The target was an APCDD1 domain-containing protein.

Target sequence: MSLRLPMNLLFACIALPAHADTTVTAIQGTWVTTILESPTPGGGPPAYVRQTTSFDKEQQTLTVEAFSDPSGTQPLFRYDSFGPFTDIGPWEAVPRARALDLENDSSVVTIFVDAPDLWRAISLANCDLTVGVGIDITDCVNGPPFAVTDCIDMDIVLVDLEGTRLRYGGGENVNRCITRPTEVSETAFFKVE

Starting binder sequence: MKFDKEKFIKIFEDAKDKGENVKAIILLSAFIFGYFFDPEFITDEEKEEMDEMFKELYKKFMS

Structure prediction before any mutation:
Amino acid sequence: MSLRLPMNLLFACIALPAHADTTVTAIQGTWVTTILESPTPGGGPPAYVRQTTSFDKEQQTLTVEAFSDPSGTQPLFRYDSFGPFTDIGPWEAVPRARALDLENDSSVVTIFVDAPDLWRAISLANCDLTVGVGIDITDCVNGPPFAVTDCIDMDIVLVDLEGTRLRYGGGENVNRCITRPTEVSETAFFKVE
Amino acid sequence: MKFDKEKFIKIFEDAKDKGENVKAIILLSAFIFGYFFDPEFITDEEKEEMDEMFKELYKKFMS
């Protein structure tokens, strides 16, 4: 047996991949979007939204902050969700992406405008919402859109090669309780810490 | 549909009559219905009715 054959085989065996897949380690920490326009019904003035997500071991959070101004100085609404995630592993439909299953165990709402008749229309009438105070709505919400469900959100995450941008699944896959996205969202979350 | 257009309009008219910040309440409502209500769970007719309601609200209270 010649050393040339083992040397040639050794070079082939140590060929490194061109890029790294997203790992559970790579997603850890806190990630935040810029303030983005959120379209409103009837073509009205947009809302302005900042989203923050975090991963800490097997727990994940999402915070949605809405503002009436593009500078984020006039808050309208805040929604926080909390729950575990399950690492499913690499997702063949999207290169380098990782499939995660996300659960929402509890939610907190903060209002900045008192609108008692509106709370009935969005299933929060029983939650004793108080302006400027985060209220756990998990056990008092009684319908859409904020009811916590047993649905496991089938999602994906993609972290860029520099580890500074995270994107969730996107596209036309609207029912993530039964279908995992096959593309990533255009919205990027930027690493905070 | 979860909302009744005339009941929603009355919410904003009552807010105006009470001297409340009706513009902020409309913007909050528009945000919630635009961001949190998944369009797959409402019919095309309901979407159109919602859009027309908000157009009327913007014209009446935010012009």

Every structure and outcome below was computed, and none has been confirmed by experiment.

## Design 1

The binder received three substitutions: I to F at position 11, I to K at 25 and Y to L at 58. I11 had touched the target's D117 and I25 its A115, while Y58 had hydrogen-bonded to the target's P41 backbone and rested against G42, G44 and P45.

The predicted effect on binding was a large impairment. No reliable complex emerged, so the damage could not be traced to one substitution.

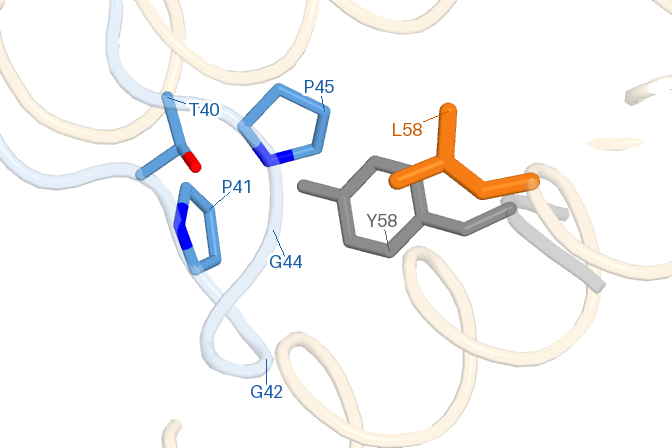
Y to L at position 58, overlaid on the earlier pose by target P41, G42, G44 and P45, with the old side chain gray, the new orange and the target blue. Dashes in these pictures mark polar contacts in a single prediction; the text follows the consensus of the predictions, so the two can differ.

## Design 2

The substitutions were F to A at position 37, E to L at 40 and M to I at 62. F37 had packed against the target's P145, while E40 had grazed its V174 and N175, and M62 its P45.

This variant was predicted to be neither stronger nor weaker than the running best, still the starting binder. A37 lost its contact, L40 met target N175, and I62 remained marginal. These loop positions appeared tolerant, although a loss and a gain may have cancelled.

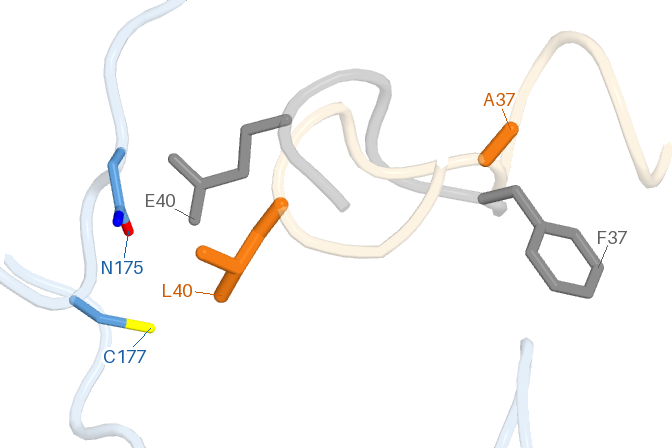
E to L at position 40 and F to A at 37, near target N175 and C177, with the old binder overlaid on the new pose.

## Design 3

F changed to V at position 8, A to I at 30 and F to W at 31. F8 had touched the target's A121 and A30 its T40. F31, in helix 2, had lain against the target's A47, V49, A66 and F77.

Predicted affinity was severely compromised, and the binder could not be placed with confidence. Enlarging two neighboring interface residues may have crowded the site, though the smaller V8 could also have contributed.

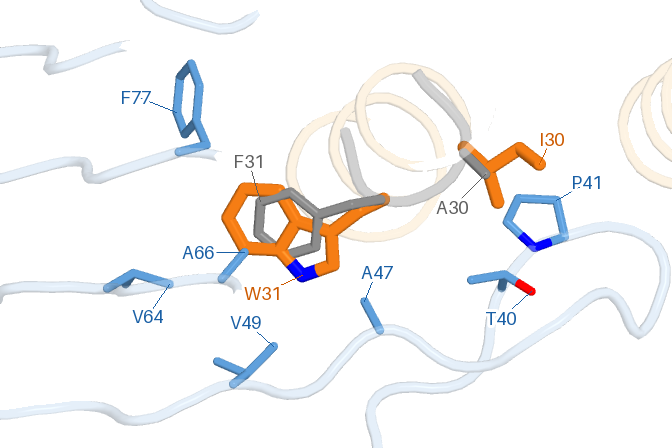
F to W at position 31 and A to I at 30, with target T40, A47, V49, A66 and F77.

## Design 4

This design carried G to A at position 34 and D to L at 51. G34 had brushed the target's P39 and P41, and D51 had hydrogen-bonded to its G42 backbone.

With these substitutions, the binder was expected to bind far more loosely, and it had no dependable pose. A leucine side chain cannot form that hydrogen bond, and even an added methyl group at 34 might have obstructed the target's loop.

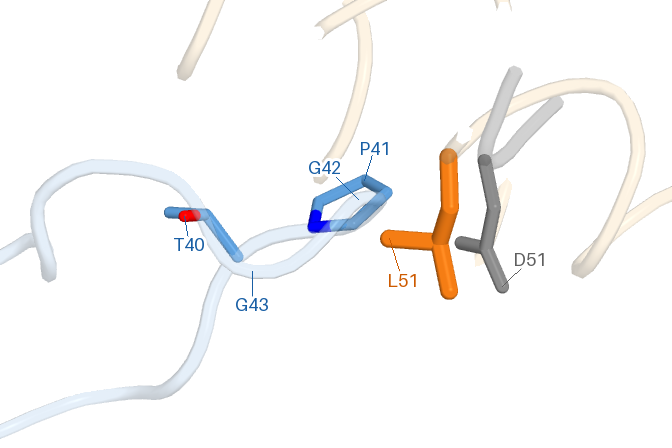
D to L at position 51, overlaid on the earlier pose beside target P41 and G42.

## Design 5

The substitutions were F to Y at position 36, M to Q at 50 and Y to F at 58. F36 had contacted the target's V64, F77, Y79, P145 and F146. M50 and Y58 had both engaged its P41.

Together they shifted predicted binding unfavorably. Y36 kept only target P145 and F146, Q50 made no lasting contact, and both Y35 and position 58 lost their hydrogen bonds. The more polar groups at 36 and 50 probably suited these nonpolar surfaces poorly.

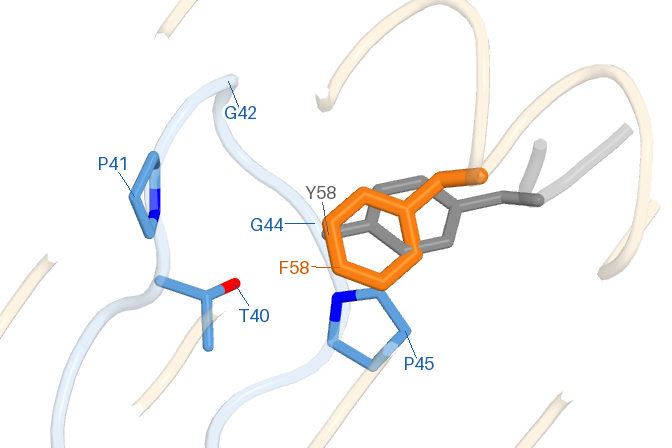
Y to F at position 58, with target T40, P41, G44 and P45.

## Design 6

Two helix 2 residues changed: L to M at position 28 and F to M at 31. L28 had touched the target's F77, L118 and W119, and F31 the patch around its V49.

The computed effect on binding was an impairment. M28 exchanged target L118 for L76 and V113, while M31 lost V49. A flexible chain probably covered the patch less well than a flat ring.

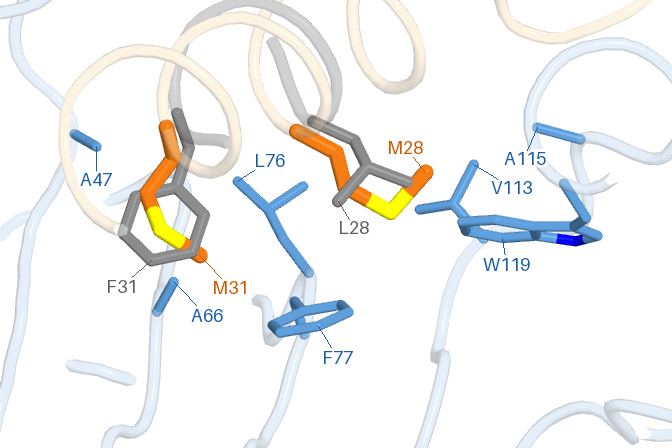
L to M at position 28 and F to M at 31, with target A47, A66, L76, F77 and W119.

## Design 7

E became N at position 40, and Y became H at 58. E40 had been at the edge of the interface, whereas Y58 had lain along the target's P41 to P45 loop.

The variant was modelled as binding about as strongly as the running best, which was retained. N40 hydrogen-bonded to the target's N173 backbone. H58 lost the bond to target P41 but stayed against G44 and P45, suggesting that a ring could serve without that bond, perhaps helped by N40.

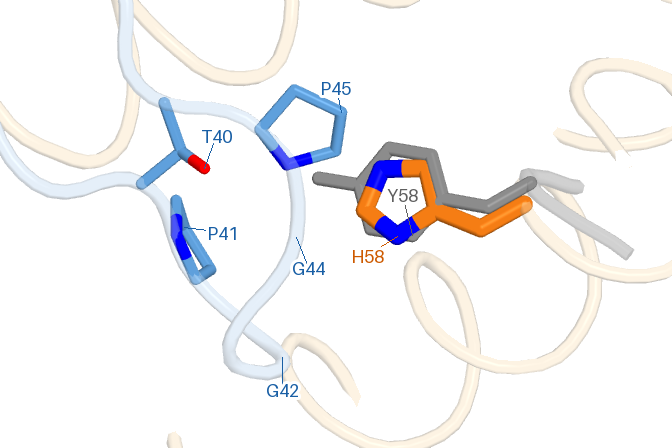
Y to H at position 58, with target P41, G42, G44 and P45.

## Design 8

The substitutions were F to I at position 31 and F to M at 36. Both rings had touched the target's F77 and its hydrophobic neighbors.

Predicted affinity was compromised. Neither replacement reached target F77, and M36 kept only Y79 and F146. Hydrophobicity alone seemed insufficient without the breadth of the rings.

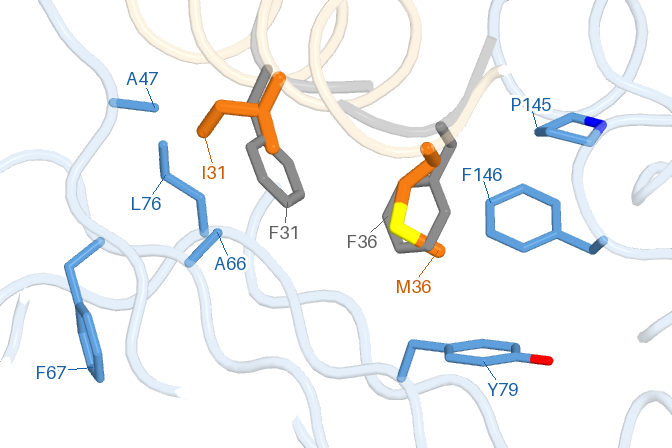
F to I at position 31 and F to M at 36, with target A47, A66, L76, Y79 and F146.

## Design 9

S changed to G at position 29, and M to F at 62. S29 had packed against the target's L118, and M62 had only skimmed its P45.

This binder was predicted to bind more tightly and became the running best. F62 packed against target P45, a pairing that aromatic rings and prolines often favor. G29 scarcely met target L118, which may have made room for F8 to reach L118 and I122. However, F8 had gained the same contacts in design 2 without an overall benefit, so the cause remained uncertain.

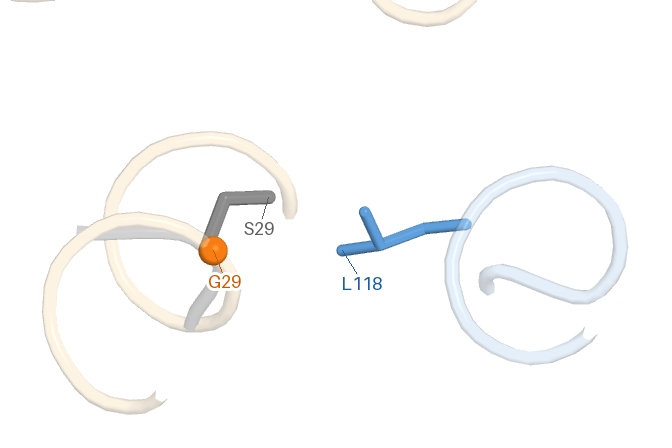
S to G at position 29, beside target L118.

## Design 10

The new running best received M to L at position 1 and Y to L at 58. M1 had touched the target's P144, and Y58 had retained its loop contacts.

The pair shifted predicted binding very unfavorably, leaving no credible pose. Design 1 had shared both L58 and this result, which suggested a need for a ring there, although the substitution was never tested alone.

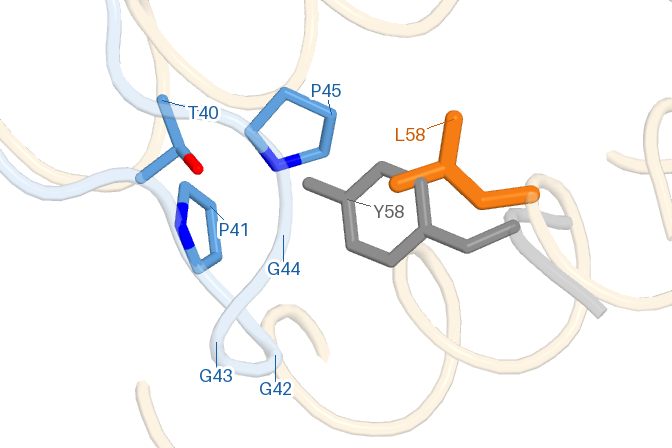
Y to L at position 58, overlaid on the earlier pose by target P41, G42, G44 and P45.

## Design 11

The substitutions were E to R at position 20, I to V at 32 and F to Y at 41. E20 had lacked a stable contact, I32 had touched the target's F77, I122 and F146, and F41 its P144 and P145.

The predicted effect was roughly neutral, and the running best stood. V32 kept all three partners. R20 formed a salt bridge with target D114, possibly offsetting the contacts that Y41 lost.

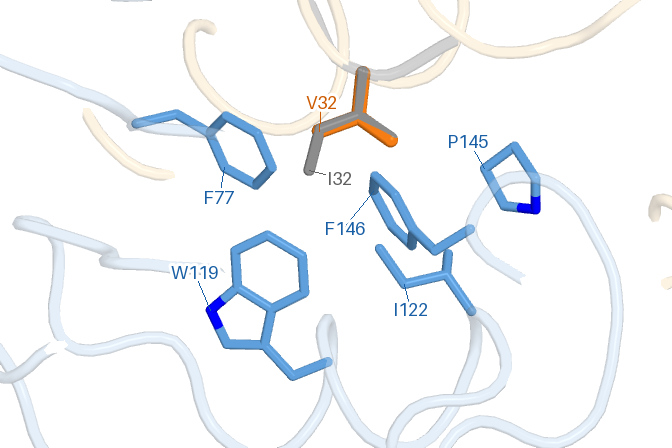
I to V at position 32, with target F77, I122 and F146.

## Design 12

I to V at position 32 was now paired with F to L at 41. The old residues had touched the target's F77, I122 and F146, and its P144 and P145, respectively.

This variant was computed to be a weaker binder than the running best. V32 lost target F77, L41 only grazed P144, and the binder's F8 lost target L118 and I122. Since design 11 had tolerated V32, the likelier cause was losing the ring at 41 without a compensating contact.

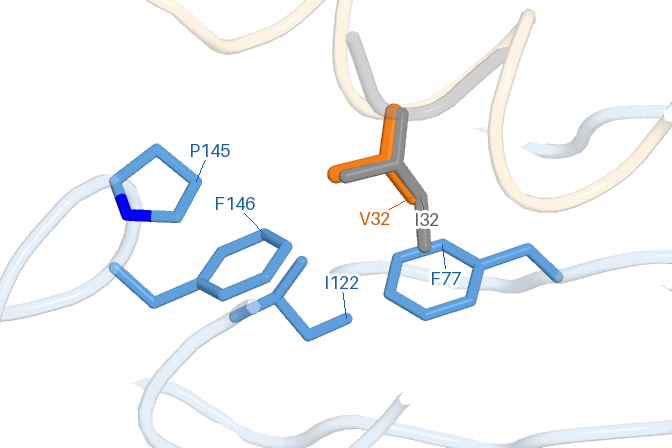
I to V at position 32, among target F77, I122, P145 and F146.

## Design 13

K changed to Y at position 18, F to V at 31 and E to D at 40. K18 had formed a salt bridge with the target's D117, F31 had covered its usual patch, and E40 had grazed target N175.

Expected affinity fell sharply. Y18 made no consistent contact, V31 retained only target F77, and D40 remained peripheral. Losing both a charge pair and central packing plausibly explained the drop.

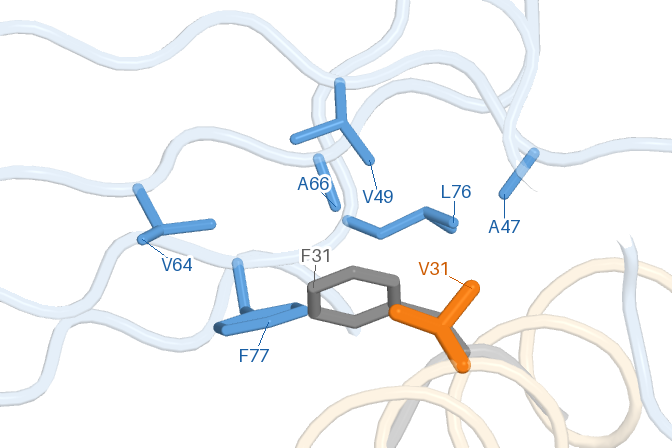
F to V at position 31, with target A47, V49, A66 and F77.

## Design 14

The substitutions were F to V at position 8, L to F at 27 and F to E at 37. F8 had touched the target's L118, A121 and I122, L27 its P45 and L76, and F37 its P145.

The resulting binder was predicted to bind much more loosely, and its pose shifted. F27 added target P46, A47 and S68, but V8 and E37 were nearly out of contact. The bulkier F27 may have displaced a binder already less well anchored at position 8.

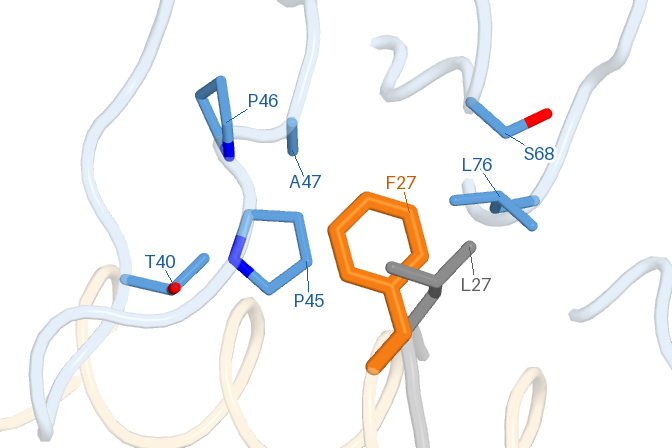
L to F at position 27, with target P45, P46, A47, S68 and L76.

## Design 15

Helix 2 received A to L at position 30, F to V at 33 and Y to F at 35. A30 had touched the target's T40, and F33 had brushed its P41 and I122. Y35 had packed on target V49 and V64 and hydrogen-bonded to Q51.

These changes moved predicted binding strongly in the unfavorable direction. L30 and V33 both met target P41, while F35 kept its packing but lacked the hydroxyl for Q51. The binder's K18 also lost its salt bridge. Crowding at position 30 and the missing polar contacts were plausible causes.

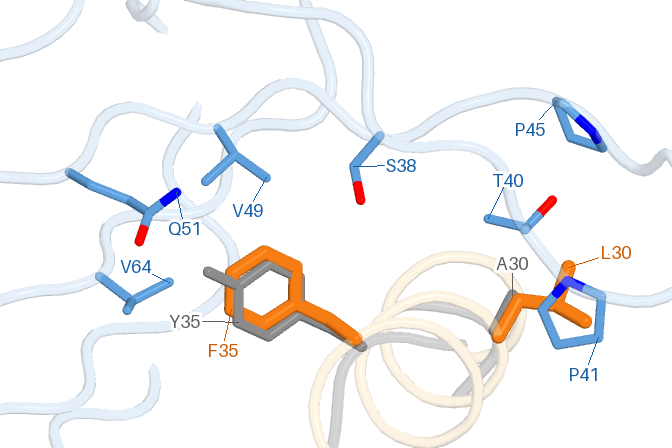
Y to F at position 35 and A to L at 30, with target T40, P41, V49, Q51 and V64.

## Design 16

F became D at position 8 and V at 36. F8 had rested on the target helix bearing L118, A121 and I122, and F36 on its F77, Y79, P145 and F146.

The modelled effect on binding was a severe impairment. D8 found no partner, and V36 lost target F77 and Y79. A carboxylate probably suited the nonpolar helix face poorly, and valine appeared too short to span the aromatic cluster.

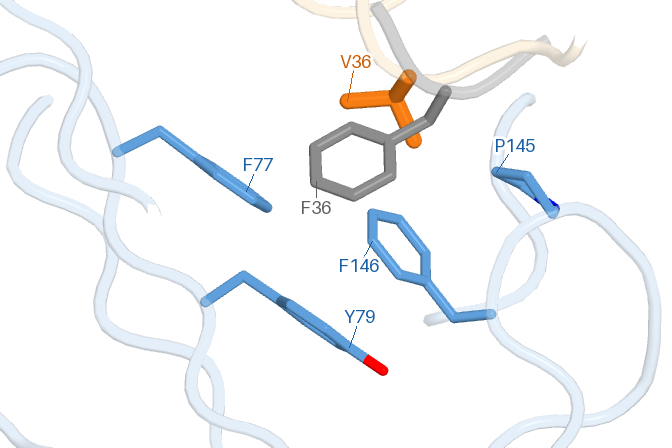
F to V at position 36, with target F77, Y79, P145 and F146.

## Design 17

The substitutions were I to V at positions 25 and 32, and M to V at 50. I25 had touched the target's A115, I32 its F77, I122 and F146, and M50 its P41.

This variant was predicted to be the stronger binder and replaced the running best. Each valine kept its predecessor's partners, and the binder's F12 reached target L118, although a few other contacts disappeared. Smaller side chains may have allowed closer seating, but the contacts did not clearly explain the gain.

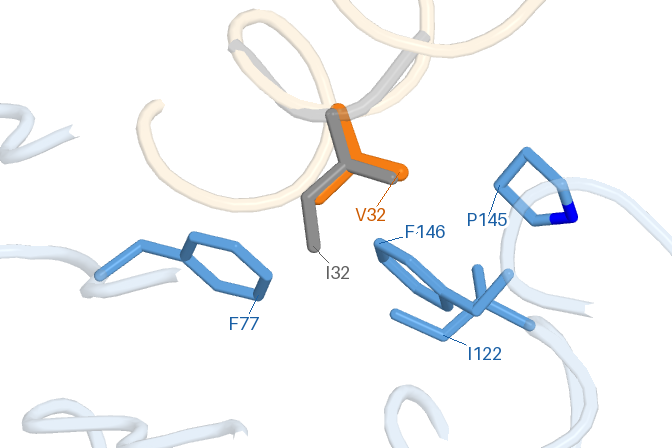
I to V at position 32, with target F77, I122, P145 and F146.

## Design 18

F changed to Y at position 8, K to Y at 18 and G to V at 34. F8 had touched the target's L118 and A121, K18 had paired with its D117 while lying near the like-charged R120, and G34 had skimmed its P39 and P41.

Predicted affinity was greatly compromised, with no trustworthy pose. As in design 4, a side chain at position 34 may have collided with the target's loop, though the other substitutions could also have been responsible.

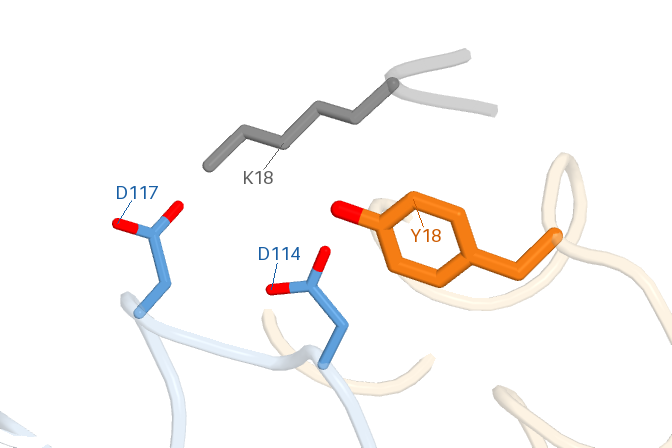
K to Y at position 18, overlaid on the earlier pose near target D114 and D117.

## What the target favored

Design 17 was the best overall, with stronger predicted binding than the starting binder. It carried G29 and F62 from design 9, together with V25, V32 and V50.

Final binder sequence: MKFDKEKFIKIFEDAKDKGENVKAVILLGAFVFGYFFDPEFITDEEKEEVDEMFKELYKKFFS

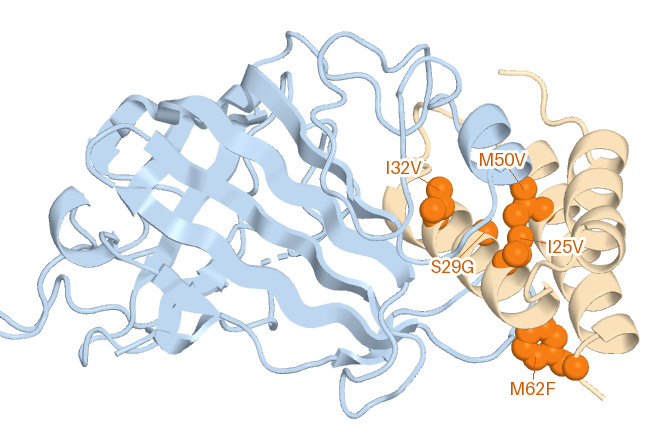
The final complex, with the target pale blue, the binder pale orange and the side chains differing from the start shown as orange spheres.

Because substitutions always came in groups, each preference was an inference. The predictions favored a hydrophobic helix 2, with F31 and F36 flanking the target's F77, supported by L28 and V32, and with Y35 offering a hydroxyl to target Q51. They also favored F8 against the target's L118 and A121, and a positive charge at 18 opposite its D117. Along the target's P41 to P45 loop, they favored a small nonpolar residue at 50, the hydrogen-bonding D51, and rings at 58 and 62. Position 40 tolerated varied side chains.

The predictions disfavored every design that replaced F8, F31 or F36, even with another aromatic residue. They likewise argued against leucine at 58 and against enlarging A30 or G34, where the target's loop appeared to leave little room.